Engineer: The target is an HPt domain-containing protein from Bacteroidota. Its sequence, possibly just one domain, is: MLDKAIFASNYEIFDKEIVREIIDIYITEYPDRMSKLEELINLGDLDQIYKAAHSLKGVTANFFDKESEDLARTIEEKGRAGDSNGLKDLFVKLKASTDKLVIELETLKKDYS

The starting design is a 63-residue minibinder: PPPPPPARARRNVLFIIAFYFQLYQEAAAAGLDIEDVKREIKAIVKELLEMNKLEDEEEEEEQ

Where is the site?

Analyst: It spans helical residues such as Tyr11, Ile22, Ile25 and Asn62 of the target, and its loop residues Ile13 and Phe14. Two binder helices face it. All structures and outcomes here are computed predictions, not measurements.

Engineer: What do the binder substitutions Phe15Lys, Tyr24Met, Lys38Arg and Asn52Gln do?

Analyst: Predicted binding is about the same, so the start stays. In the first helix, Phe15 lies against the target's His54, Ser55 and Gly58, whereas lysine hydrogen-bonds to Ser55 and touches Val59. Arg38, in the second helix, adds a salt bridge to target Glu12. Losses elsewhere, including a hydrogen bond to target Asn10, may offset these gains.

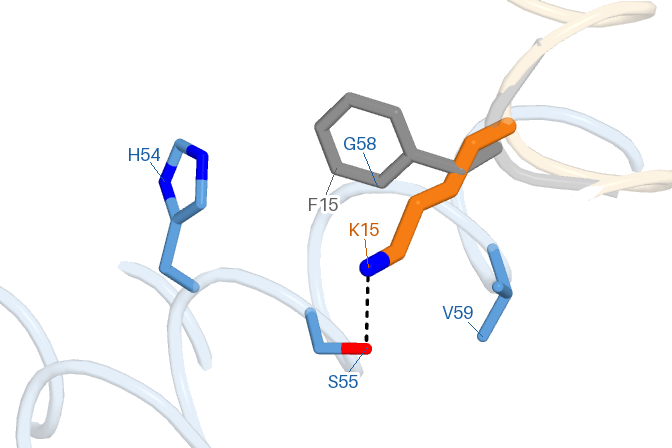
Phe15Lys near the target's His54, Ser55, Gly58 and Val59, with the old side chain gray, the new one orange and target residues blue. In every panel, a dashed line is a polar contact in that particular model; the discussion ignores those that don't recur across predictions.

Engineer: And Arg11Leu, Leu14Ile, Ile17Thr and Lys42Tyr?

Analyst: Predicted binding is weaker, with no reliable placement of the binder. Leu14 normally nestles among the target's Ile22, Ile25, Tyr26 and Val59. Isoleucine branches nearer the backbone and may fit poorly there, though the other substitutions could be responsible.

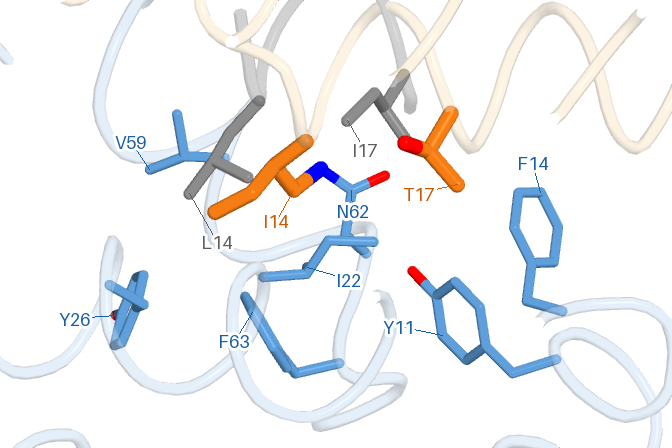
Leu14Ile and Ile17Thr with the target's Ile22, Tyr26 and Val59.

Engineer: How about Phe15Thr, Ile17Thr, Gln25Asn and Val45Pro?

Analyst: There is little change in predicted binding, and the start is kept. The originals all touch the target, and proline tends to disrupt helices, so a loss would seem natural. The variant's pose is uncertain, and contacts cannot explain the tie.

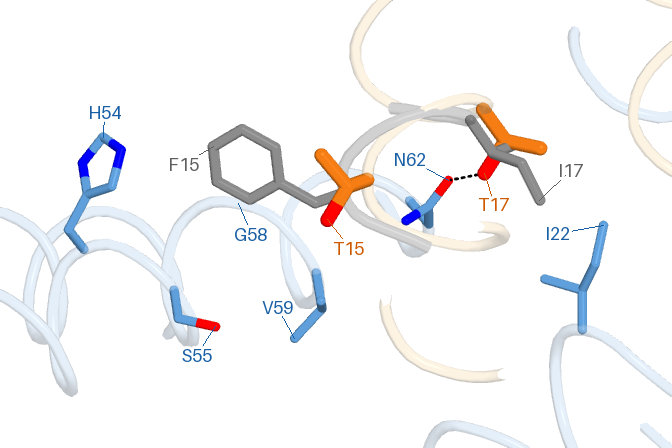
Phe15Thr and Ile17Thr with the target's Ile22, His54 and Ser55.

Engineer: What comes of Ile17Leu, Tyr24Asp, Lys38Arg and Lys42Phe?

Analyst: Predicted binding again holds level, so none is adopted. Leu17 keeps the contact with target Ile22 and also reaches Tyr11, Phe14 and Asn62. Phe42 rests on the target's loop but gives up lysine's hydrogen bond to the Ile13 backbone. Broader packing need not bring a net gain.

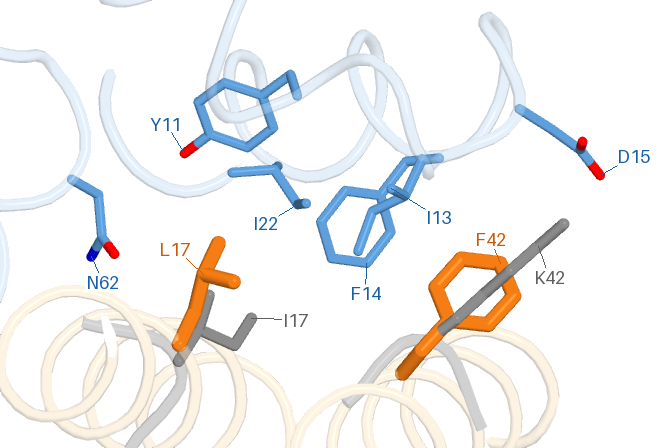
Ile17Leu and Lys42Phe with the target's Tyr11, Ile13, Phe14 and Ile22.

Engineer: What about Arg11Glu, Leu14Phe, Ile17Val and Lys42Arg?

Analyst: Predicted binding is much stronger, making this the best design so far. The binder shifts position. Its new Phe14 reaches target Phe63 in place of Ile22, and Val17 moves onto the target's Tyr11 and Phe14. Arg42 retains the loop hydrogen bond and adds packing against Ile13, while Glu11 has no lasting contact.

Elsewhere, binder Arg10 gains a salt bridge to target Glu29, and binder Phe15 leaves its patch. Better seating across the hydrophobic surface may explain the gain, but no single substitution can be credited.

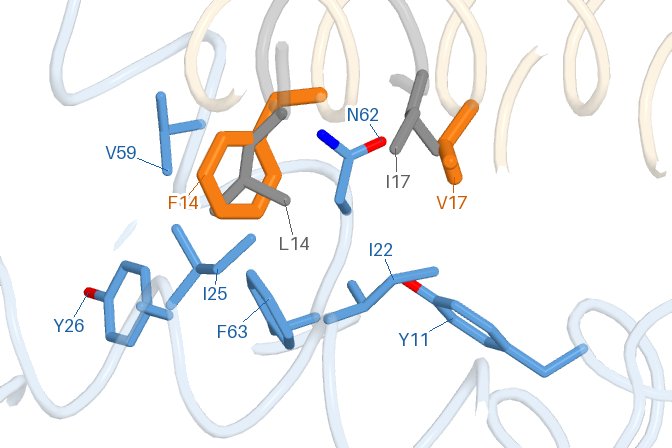
Leu14Phe and Ile17Val with the target's Tyr11, Ile22, Tyr26 and Phe63.

Engineer: From that design, what do Arg10Asn and Val13Tyr do?

Analyst: They make predicted binding far weaker and leave the pose unresolved. Short, neutral asparagine cannot reproduce the salt bridge to target Glu29, and tyrosine may be too bulky where valine meets target Ile22.

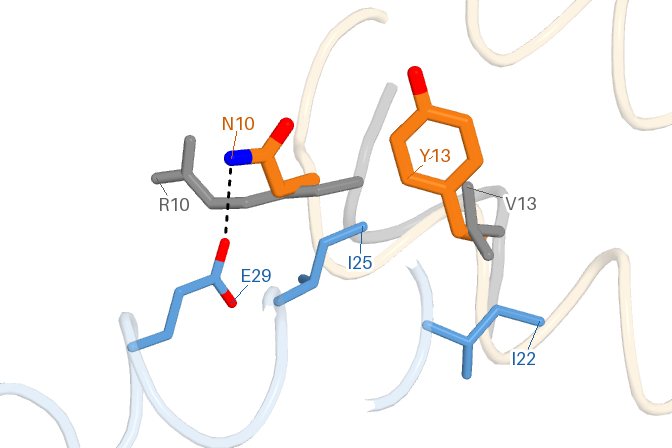
Arg10Asn and Val13Tyr with the target's Ile22, Ile25 and Glu29.

Engineer: And Arg10Lys with Tyr20Leu?

Analyst: This pair is also predicted to bind much more weakly. Lysine keeps the charge but only grazes target Glu29, losing the salt bridge and the packing on Ile25. Leu20 loses tyrosine's contact with target Ile13, and binder Val13 and Val17 lose packing too. Arginine's reach may matter, as may tyrosine's ring.

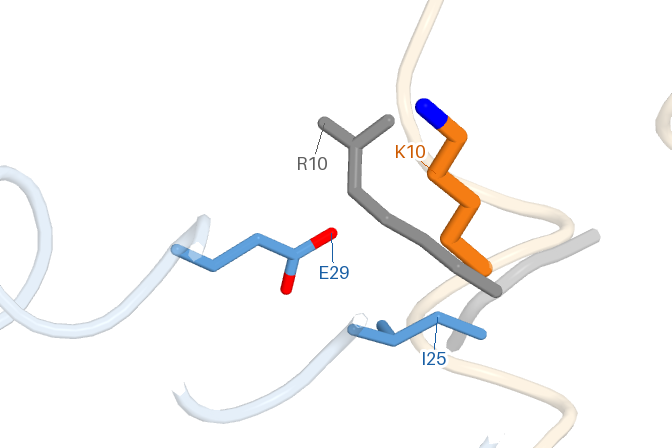
Arg10Lys with the target's Ile25 and Glu29.

Engineer: What happens with Tyr20Asn and Ala29Gly?

Analyst: Predicted binding becomes far weaker, and no dependable pose emerges. Asparagine offers little to cover the target's greasy Ile13. Binder Ala29 has no steady target contact, but glycine could loosen the first helix.

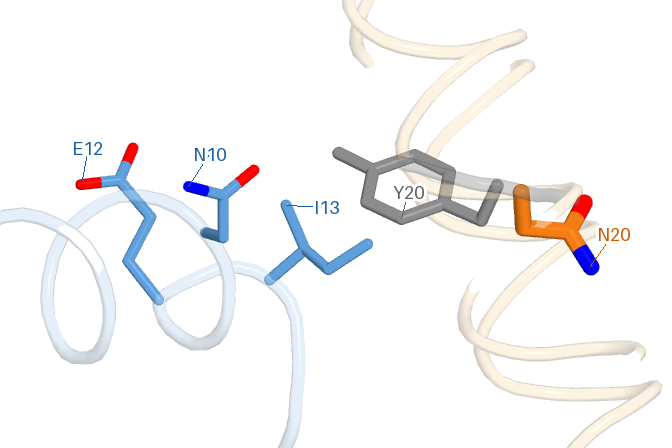
Tyr20Asn with the target's Asn10, Glu12 and Ile13.

Engineer: Take Ala18His, Phe21Glu, Ile41Leu and Asn52Glu.

Analyst: The prediction is much weaker binding, without a settled pose. Binder Phe21 sits against the target's Asn10, Tyr11, Asn62 and Phe64, where glutamate would put a charge beside aromatic rings. Histidine might also crowd the spot where Ala18 makes a backbone hydrogen bond with target Asn62.

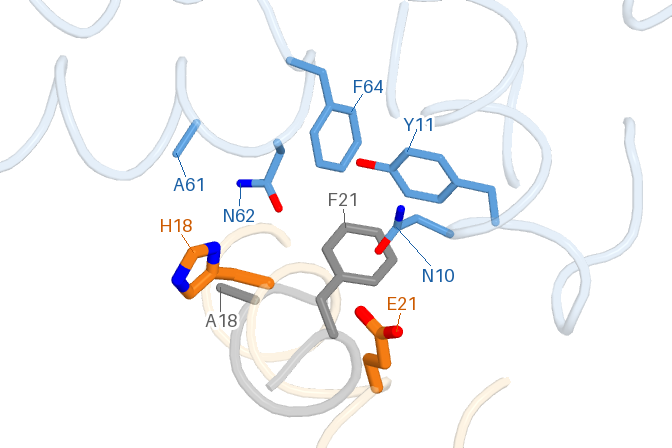
Phe21Glu and Ala18His with the target's Tyr11, Asn62 and Phe64.

Engineer: What about Val13Thr and Arg42Pro?

Analyst: Predicted binding is far weaker, and the binder's position is unclear. Proline cannot supply arginine's hydrogen bond to the target's Ile13 backbone and may kink the second helix. Threonine adds polarity beside the target's nonpolar Ile22.

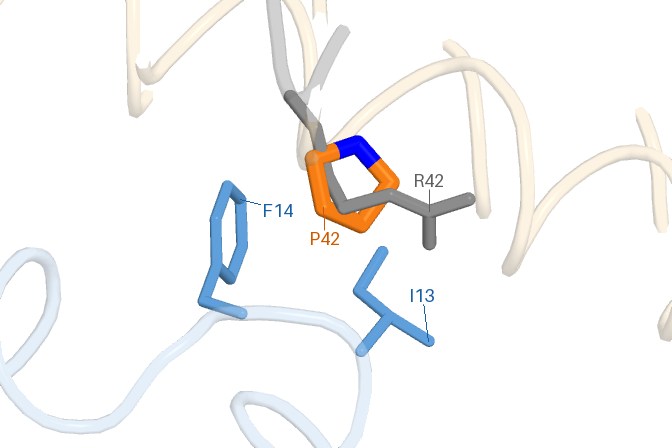
Arg42Pro with the target's Ile13 and Phe14.

Engineer: How do Ile41Phe and Lys53Gly fare?

Analyst: Much weaker binding is expected, with no trustworthy pose. Ile41 fits against the target's Ile13 and Phe14, where a ring may not have room. Glycine removes the side chain that forms a salt bridge with target Glu21. Either could be costly.

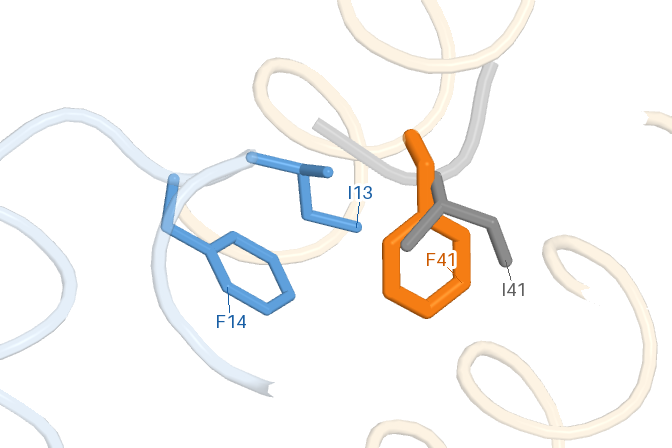
Ile41Phe with the target's Ile13 and Phe14.

Engineer: And Ala18Trp, Phe21Val, Val45Ile and Lys53Arg?

Analyst: These leave predicted binding far weaker and the pose undetermined. Tryptophan could collide near target Asn62, while valine probably cannot fill Phe21's place by the target's Tyr11 and Phe64. The other two changes are milder but cannot be judged separately.

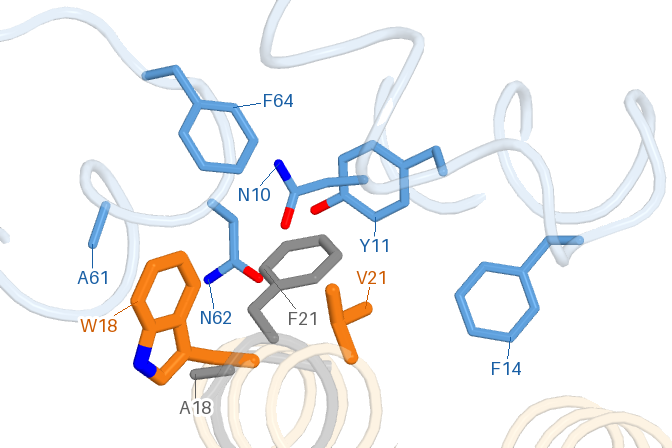
Phe21Val and Ala18Trp with the target's Tyr11, Asn62 and Phe64.

Engineer: What follows from Arg10Thr, Val13Ile, Phe21Tyr and Leu49Ile?

Analyst: Binding is modelled as much weaker, with no clear placement. Tyr21 keeps a ring, though its hydroxyl may be awkward to accommodate. Threonine forfeits the salt bridge to target Glu29, so the tyrosine need not be the cause.

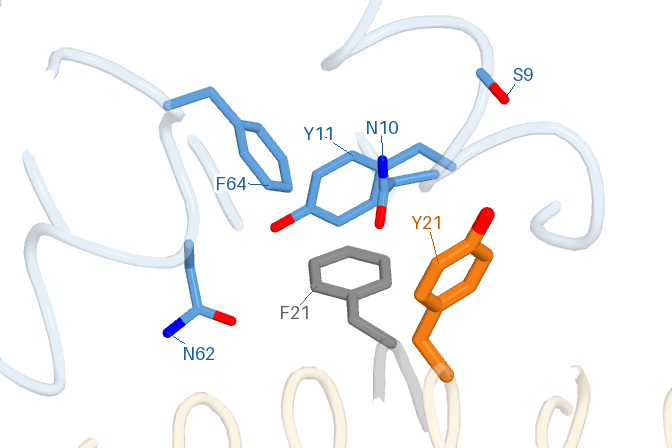
Phe21Tyr with the target's Asn10, Tyr11, Asn62 and Phe64.

Engineer: What about Phe14Leu, Phe21Gln, Arg42Phe and Leu49Ile?

Analyst: Far weaker binding is predicted, and the pose is uncertain. Leu14 returns to the starting residue, which lacked the contact with target Phe63. Gln21 loses the aromatic ring, Phe42 cannot make arginine's hydrogen bond, and Ile49 reshapes the side chain facing the target's Ile18 and Glu21. Several losses may add up.

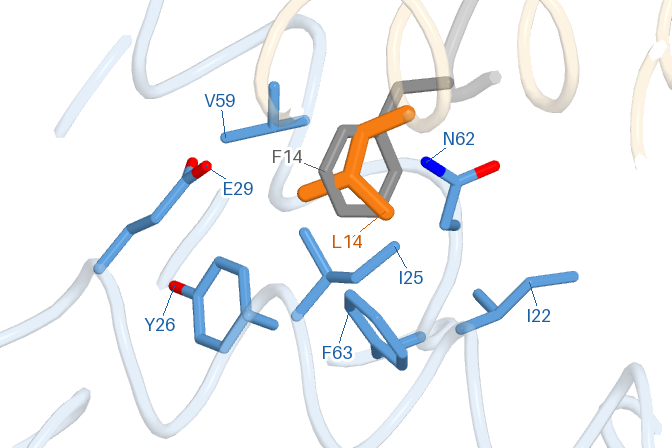
Phe14Leu with the target's Ile22, Ile25, Tyr26, Val59 and Phe63.

Engineer: And Phe14Met with Glu58Ala?

Analyst: Predicted binding is much stronger, and this becomes the best design so far. Met14 keeps the contacts with the target's Ile25, Tyr26, Val59 and Phe63, plus the backbone hydrogen bond to Asn62, and adds Ile22. Binder Val13 moves from target Ile22 to Ile25. Flexible methionine may mold to this hydrophobic pocket better than a rigid ring does. Position 58 has no steady contact either way, but alanine could help through helix stability or charge, so the credit remains open.

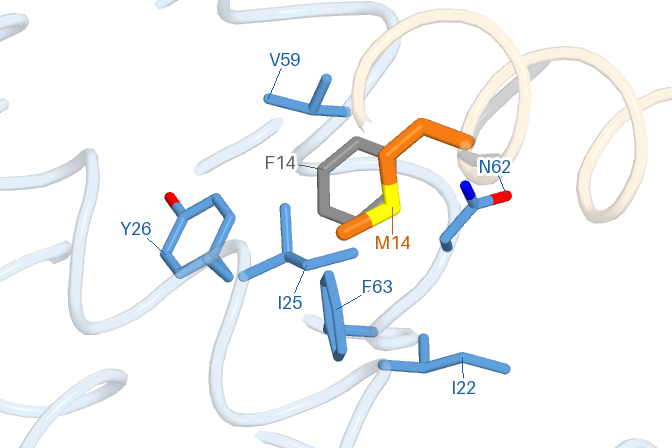
Phe14Met with the target's Ile22, Ile25, Tyr26, Val59 and Phe63.

Engineer: From there, what do Arg10Lys, Tyr20Met, Phe21Thr and Lys38Tyr do?

Analyst: Predicted binding turns far weaker, with no convincing pose. The rings at 20 and 21 disappear, Tyr38 cannot keep lysine's salt bridge to target Glu12, and Lys10 may again miss target Glu29.

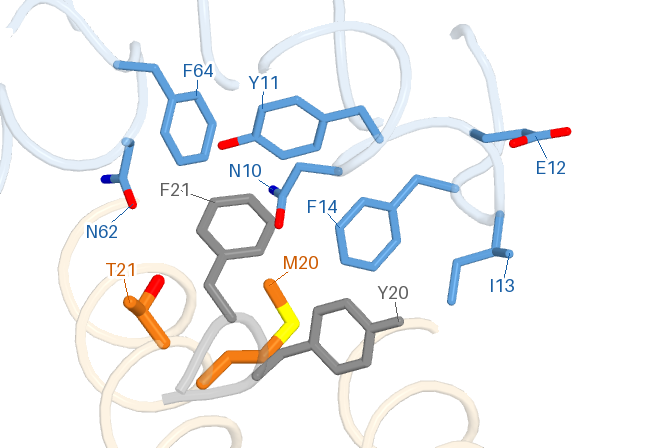
Phe21Thr and Tyr20Met with the target's Tyr11, Ile13 and Phe64.

Engineer: Which design is best overall?

Analyst: The Met14 variant, with a confidently modelled interface and much stronger predicted binding than the start. It carries Arg11Glu, Leu14Met, Ile17Val, Lys42Arg and Glu58Ala: PPPPPPARARENVMFIVAFYFQLYQEAAAAGLDIEDVKREIRAIVKELLEMNKLEDEAEEEEQ

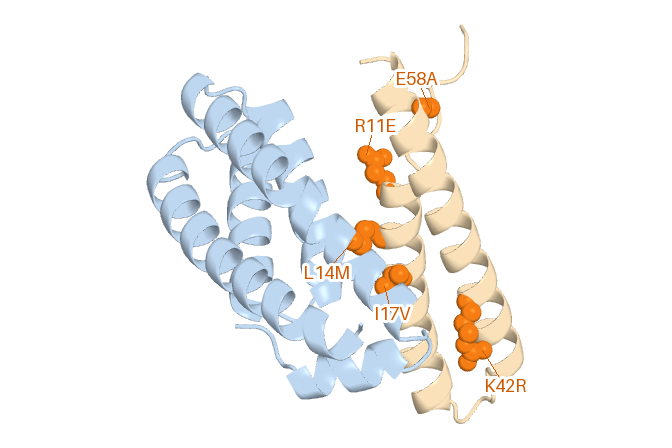
The final complex, with the target pale blue, the binder pale orange and side chains that differ from the start as orange spheres.

Engineer: So what does this target want from a binder?

Analyst: The predictions favor a hydrophobic center on the first helix: flexible Met14 in the pocket between the target's Ile22, Tyr26 and Phe63, compact valines at 13 and 17, and aromatic Tyr20 and Phe21 toward the target's Ile13 and Tyr11. On the second helix, they favor aliphatic Ile41 and Val45 against the target's loop, Leu49 against its Ile18, and Arg42 hydrogen-bonding to the loop backbone. Around the edge, positive Arg10, Lys38 and Lys53 pair with the target's Glu29, Glu12 and Glu21, respectively.

They disfavor replacing Arg10, Tyr20 or Phe21, enlarging Ala18, and putting proline at 42 or glycine at 29 or 53. Those substitutions all come in combinations, so each warning is an inference.